The target was CyaY from Burkholderiales, an iron-sulfur cluster assembly protein of the frataxin family. Its site was the face of a β-sheet, with adjoining loops and a short helix.

Target sequence: MPAQTAPTPMSDAEFHAVTARVLASVEGAVDRWLQDDVIDIDTQRTGGLLELGFPNGSKIVLNTQPPLHELWMAARSGGFHFKHARGRWLDRDEREFFEMLSRCASEQAGVALRFDAPD

The starting design was a helical minibinder of 84 residues that lay against this site with its first and third helices.

Starting sequence: DEDEDEELEDELLEYLIKIMKIAAKLQENGEELSIEERKEAIERFKKLLPPAKKKFGPKAEEYVEYLEFLEEIYEEEVEEAENQ

Modelled complex:
Amino acid sequence: MPAQTAPTPMSDAEFHAVTARVLASVEGAVDRWLQDDVIDIDTQRTGGLLELGFPNGSKIVLNTQPPLHELWMAARSGGFHFKHARGRWLDRDEREFFEMLSRCASEQAGVALRFDAPD
Amino acid sequence: DEDEDEELEDELLEYLIKIMKIAAKLQENGEELSIEERKEAIERFKKLLPPAKKKFGPKAEEYVEYLEFLEEIYEEEVEEAENQ
């Protein structure tokens, strides 16, 4: 029985704007943790791709997929793809992007980290 | 054995990052790239994906399936551009 929320249609321009805010929010969280001496995570941004480098040498990569209107995460624990539905980015199991990113980043950082959705 | 699995996971992610950076260039700045530049990027994509599939197949199945789909899309986009 499907329990998934149907994706919300977006124009390409809306997709780019929404995902740009998502990636900027992730960058902002990392910058705050550096300022607060919590952890030094390296970031490298190339358009719709954001690479996070962790102190132990592992990485997480976030990537927008405009042809699919999807947001993709590749992390040590696996690959996840998310569709936009009513202001949220949800995978096939209805798990939210920022919750999954927080889990994966905490595991790879060795400390608890929390990413929050942008307003 | 677990140490070997962890090494393969790190190698997989590093390899996927190379491929995903190619895809990002095609997606972000495709209009700025000439047809020749896009073909070169797709050729690099095609060279990197089969070794990832071969070496990491079961561990990387979900990643590889999505990257194969993206490759197909980009090839179609270049073919359409050449026919116009």

All structures and binding effects described here were computed, not observed. Each trial made replacements in the template, the best design up to that point.

## Trial 1: M20F/Y63M

Binder M20, in helix 1, lay on target V61, N63 and W72, while Y63, in helix 3, touched target W72 and hydrogen-bonded to the G79 backbone. M20F/Y63M was predicted to stabilize binding and became the template.

The pose shifted. F20 extended its reach to target M73 and A74 and made a backbone hydrogen bond with N63; M63 kept the packing but lost the tyrosine's bond. The ring probably covered the sheet more fully, although neither replacement was tested alone.

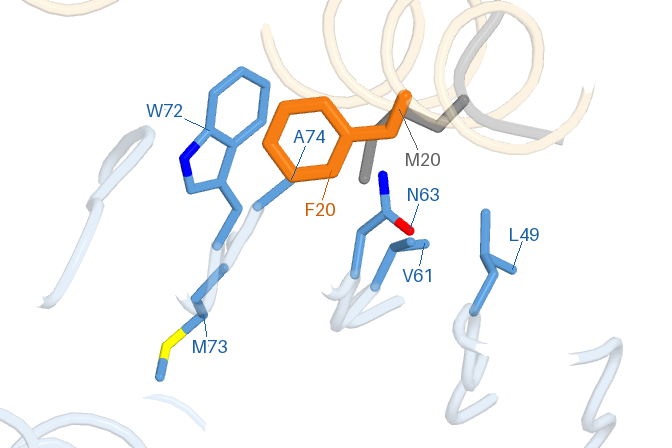
M20F near target V61, N63, W72 and A74, with the old side chain gray, the new one orange and target residues blue. Dashes in these pictures mark polar contacts in a single prediction; the text follows the consensus of the predictions, so the two can differ.

## Trial 2: F20H/K21R

Beside the binder's F20, K21 formed a salt bridge with target E51. For F20H/K21R, predicted binding was far lower.

H20 retained only target V61 and W72. R21 kept the bridge but came close to the like-charged target K59. Reduced nonpolar coverage and repulsion could both have contributed.

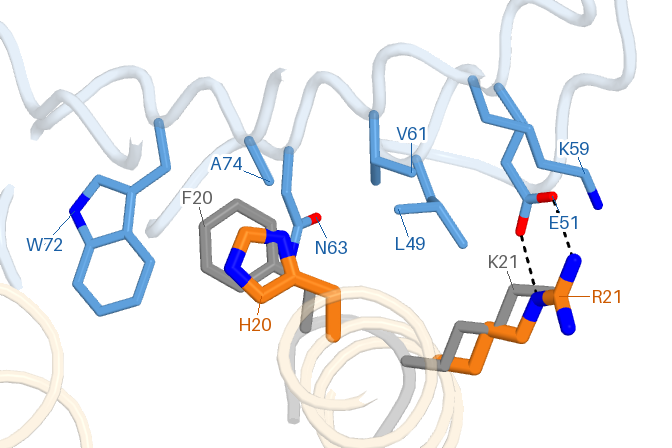
F20H/K21R among target E51, K59, V61 and W72.

## Trial 3: E9T/F69Y

Binder E9 grazed target R76, and F69 grazed target L68. The modelled binding of E9T/F69Y was judged worse than the template's.

Both new residues packed against those same partners, but binder F20 lost its backbone hydrogen bond and L70 left target W72. Gains at the rim may have come at the center's expense.

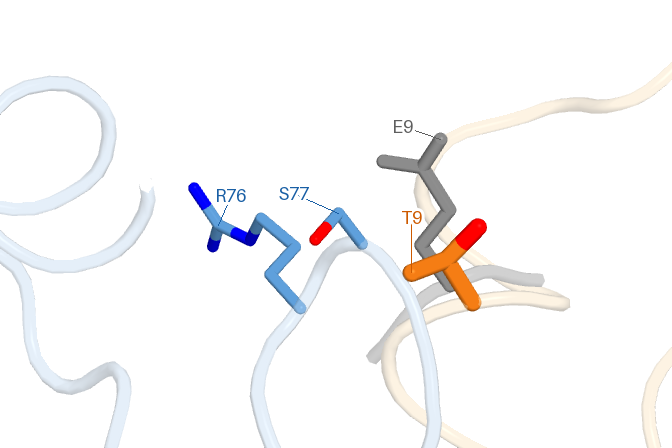
E9T beside target R76 and S77.

## Trial 4: Q27E/E62R

Binder Q27 hydrogen-bonded to target Q65, and E62 paired with target R92. According to the model, Q27E/E62R likely diminished binding.

E27 rested on target P66 and P67 without the hydrogen bond, and R62 found no steady partner. Reversing the charge opposite an arginine was a plausible cause, as was the lost bond.

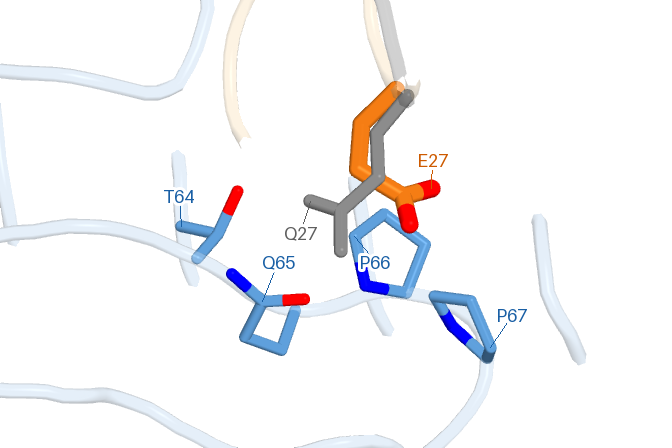
Q27E near target Q65, P66 and P67.

## Trial 5: K21A/E62Q

Binder K21 and E62 formed salt bridges on different helices, with target E51 and R92 respectively. K21A/E62Q performed far worse than the template in the prediction.

No reliable pose emerged. Neutralizing both residues presumably removed electrostatic anchors, though their separate importance remained unknown.

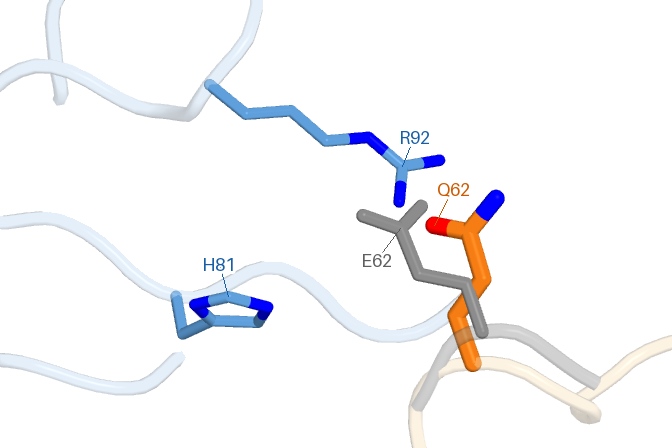
E62Q with target H81 and R92.

## Trial 6: D10A/F20S/K21E

Along binder helix 1, D10 paired with target R76, F20 covered the sheet and K21 paired with target E51. The computed verdict on D10A/F20S/K21E was strongly destabilizing for binding.

The variant could not be placed with confidence. A missing charge, a missing ring and an acid facing another acid were all possible reasons.

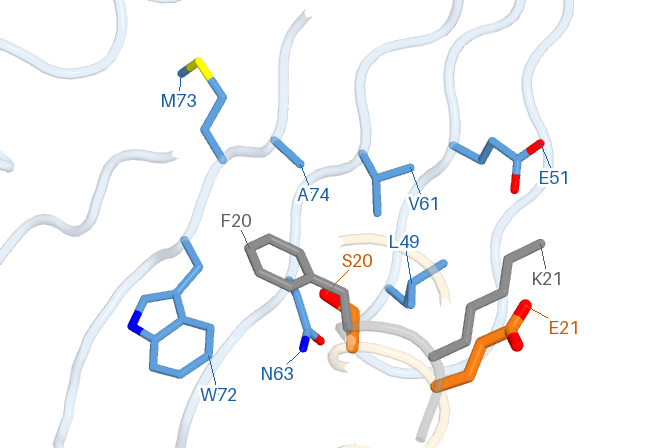
F20S/K21E laid onto the earlier design's pose, near target E51, V61 and W72.

## Trial 7: L16N/F20Q

Binder L16 touched target A74, adjoining the patch under F20. For L16N/F20Q, expected binding fell sharply.

Again the pose was uncertain. Amides are costly to bury without hydrogen-bond partners and probably suited this largely nonpolar surface poorly.

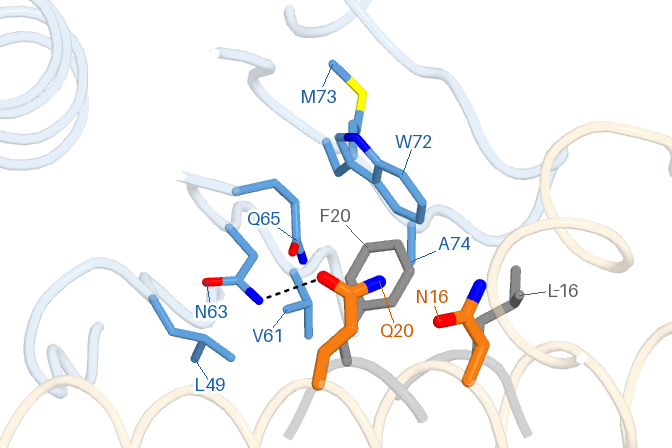
L16N/F20Q with target V61, W72 and A74.

## Trial 8: Y66A/L67M

In binder helix 3, Y66 touched target L68, W72 and H81 and hydrogen-bonded to target E70, while L67 lay on W72. The predicted binding of Y66A/L67M was judged better, and it became the template.

A66 and M67 both packed on target W72, and binder E62 gained packing on H81. Removing the bulky ring may have let the helix settle, although the contacts alone did not explain the gain.

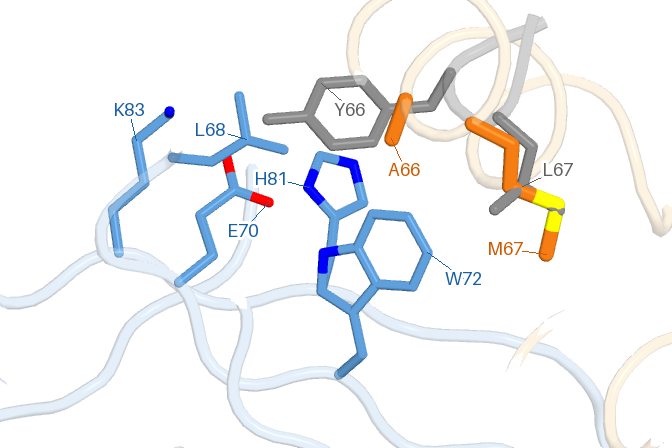
Y66A/L67M near target L68, E70, W72 and H81.

## Trial 9: E62Y/E65D/L70N

Binder E62 engaged target H81 and R92, E65 had no steady partner, and L70 packed on target P67, L68 and W72. The model indicated that E62Y/E65D/L70N likely weakened binding.

Y62 kept only packing on H81, D65 remained free, and N70 traded nonpolar contacts for a hydrogen bond to target Q65. Helix 1 contacts also rearranged. The lost salt bridge and leucine packing probably outweighed the gains.

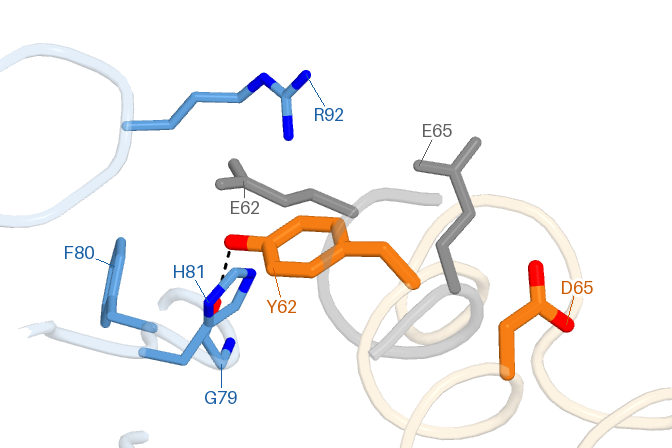
E62Y/E65D with target F80, H81 and R92.

## Trial 10: L16M/E40K

Binder L16 rested on target A74, whereas E40, in helix 2, made no lasting contact. L16M/E40K was predicted to perform on par with the template, which was retained.

M16 reached further, to target G78 and G79, and K40 stayed unengaged, but binder Q27 lost its bond to Q65. Position 16 apparently tolerated another nonpolar chain.

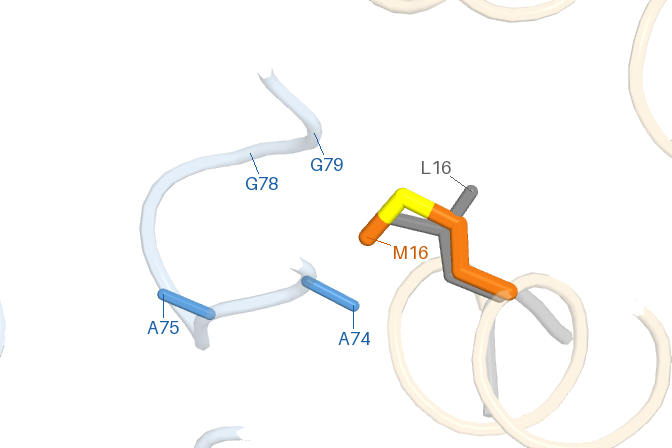
L16M near target A74, G78 and G79.

## Trial 11: A24N

Binder A24, in helix 1, packed on target L49. A24N was computed to be stabilizing for binding and was carried forward.

N24 kept that contact and hydrogen-bonded to the backbone of target T46. Binder E28 also engaged the neighboring loop, packing on G47 and bonding to the G48 backbone. This single replacement suggested that a short amide could usefully pair with exposed backbone at the sheet's edge.

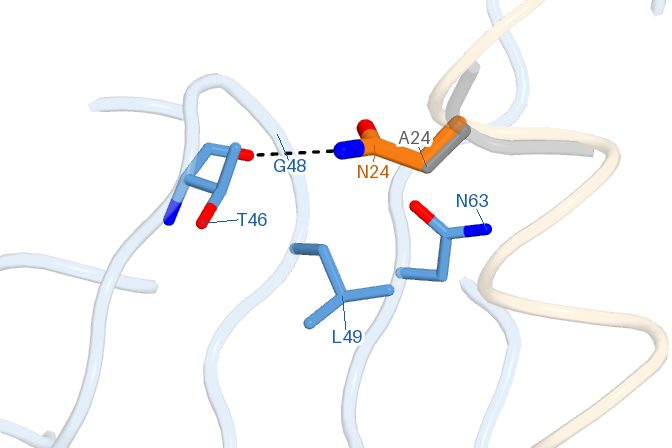
A24N among target T46, G48 and L49.

## Trial 12: M67L/F69K

Binder M67 touched target W72, and F69 touched target L68. For M67L/F69K, predicted binding held steady, and the template stood.

L67 preserved the packing, while K69 made no stable contact. The ring at 69 seemed dispensable, and the tolerated return to leucine hinted that Y66A had mattered more in trial 8.

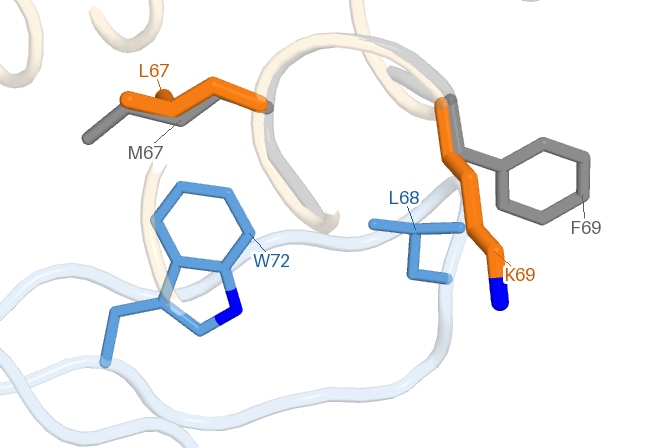
M67L/F69K beside target L68 and W72.

## Trial 13: Q27S/L70V

Binder Q27 now bonded to the target's T64 backbone and touched P66, while L70 lay on target P67, L68 and W72. The modelled binding of Q27S/L70V was judged equivalent, so it was not adopted.

S27 only brushed P66, but V70 kept all the leucine's partners. New hydrogen bonds, from binder N24 to target N63 and binder Y74 to target Q65, may have offset those lost.

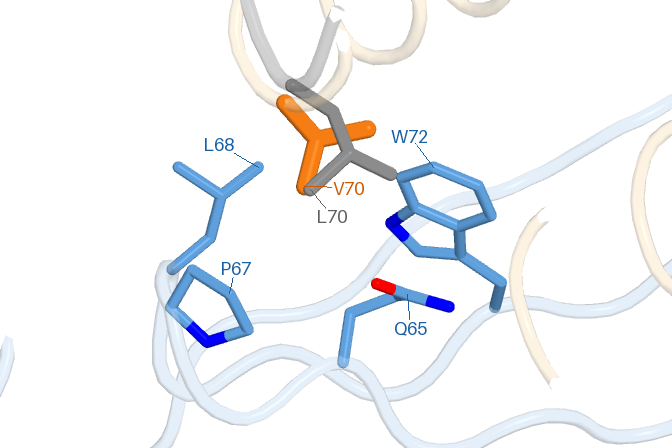
L70V near target P67, L68 and W72.

## Trial 14: E62D/M63E

Binder E62 contacted target H81 and R92, and M63 now spanned target W72, G79, F80 and H81. By the model's account, E62D/M63E likely diminished binding greatly.

D62 bridged to R92 without engaging H81. E63 bonded to the G79 backbone but left W72 and F80. Placing a carboxylate against this aromatic surface was the likelier fault.

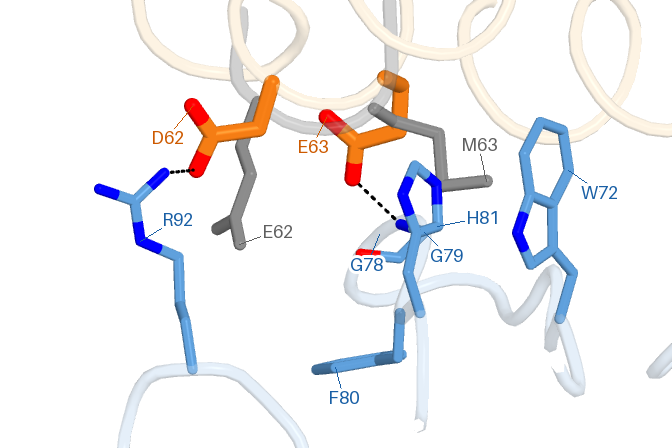
E62D/M63E among target W72, G79, F80, H81 and R92.

## Trial 15: E62D/A66E

Binder E62 hydrogen-bonded to target H81, and A66 packed on target W72 and H81. E62D/A66E performed about as well as the template in the prediction and was not kept.

D62 held the hydrogen bond and bridged to R92, further implicating M63E in the preceding trial. E66 added packing on target L68 but approached the acidic target E70, so the effects may have cancelled.

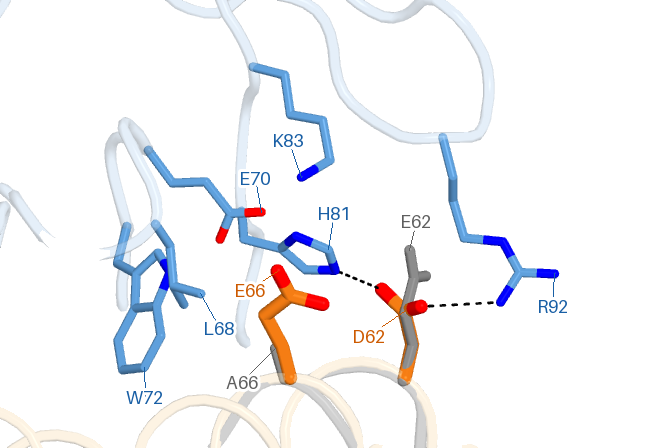
E62D/A66E near target E70, W72, H81 and R92.

## Trial 16: A23S/Q27N/E62D

Binder A23 grazed target N63 and Q65, Q27 bonded to the target's T64 backbone, and E62 engaged target H81 and R92. The computed verdict on A23S/Q27N/E62D was stabilizing for binding, making it the template.

S23 and N27 both hydrogen-bonded to target Q65, while D62 kept the glutamate's partners and formed a salt bridge with R92. Short polar groups converging on Q65 plausibly helped, but no replacement was isolated.

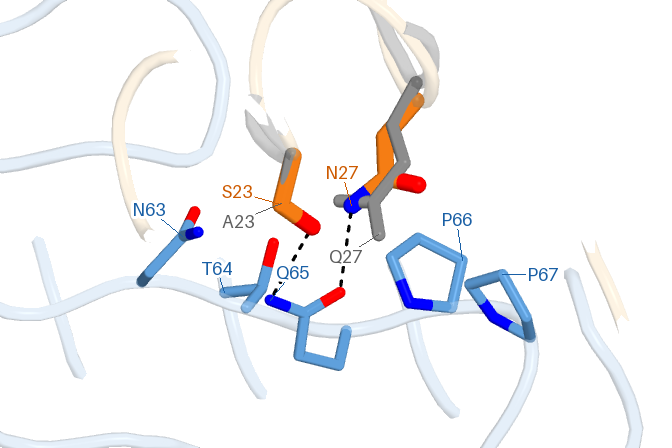
A23S/Q27N near target N63, T64, Q65 and P66.

## Trial 17: K21R/I73L

Binder K21 paired with target E51, and I73 packed on target P67 and L68. For K21R/I73L, predicted binding was much lower.

R21 lost the salt bridge and L73 lost L68. Binder N27 and E28 also gave up their hydrogen bonds. Both variants carrying K21R fared badly, suggesting that charge alone was insufficient there, though each included another replacement.

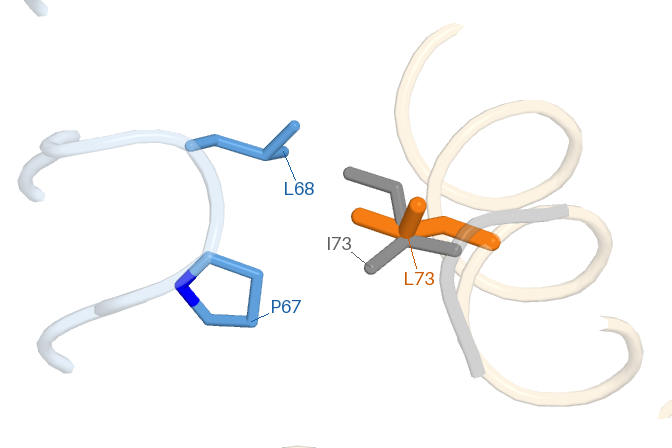
I73L beside target P67 and L68.

## The design and its target

The best design came from trial 16 and carried M20F/A23S/A24N/Q27N/E62D/Y63M/Y66A/L67M. It was predicted to bind far better than the starting design, with a confidently modelled interface.

Final sequence: DEDEDEELEDELLEYLIKIFKISNKLNENGEELSIEERKEAIERFKKLLPPAKKKFGPKAEDMVEAMEFLEEIYEEEVEEAENQ

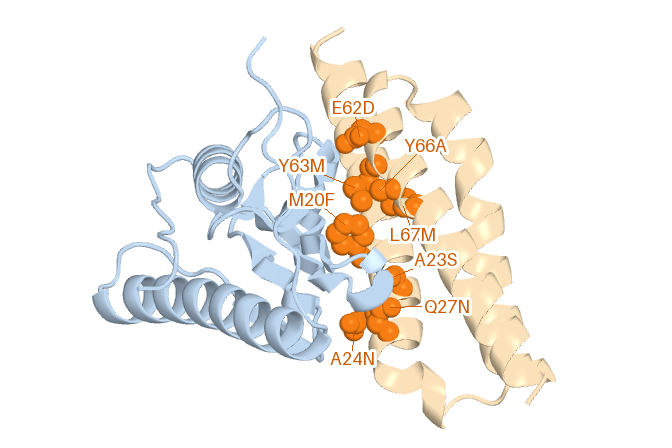
The final complex, with the target pale blue, the binder pale orange and side chains that differ from the start as orange spheres.

The predictions favored a nonpolar center. Binder F20 covered target V61, W72 and A74, supported by L13, I17 and leucine or methionine at 16. From helix 3, methionine at 63, alanine at 66 and methionine or leucine at 67 met target W72. Leucine or valine at 70 and isoleucine at 73 suited target P67 and L68.

Around this center, they favored short polar side chains: binder N24 for the target's T46 backbone, and S23 and N27 for target Q65. Complementary charges completed the interface, with binder D10 opposite target R76, lysine at 21 opposite target E51, and either acid at 62 opposite target R92.

The replacements to avoid, all judged from combined changes, were polar residues at binder positions 16, 20 and 70, an acid at 63, loss of the acid at 62, and any tested substitute for K21, including arginine.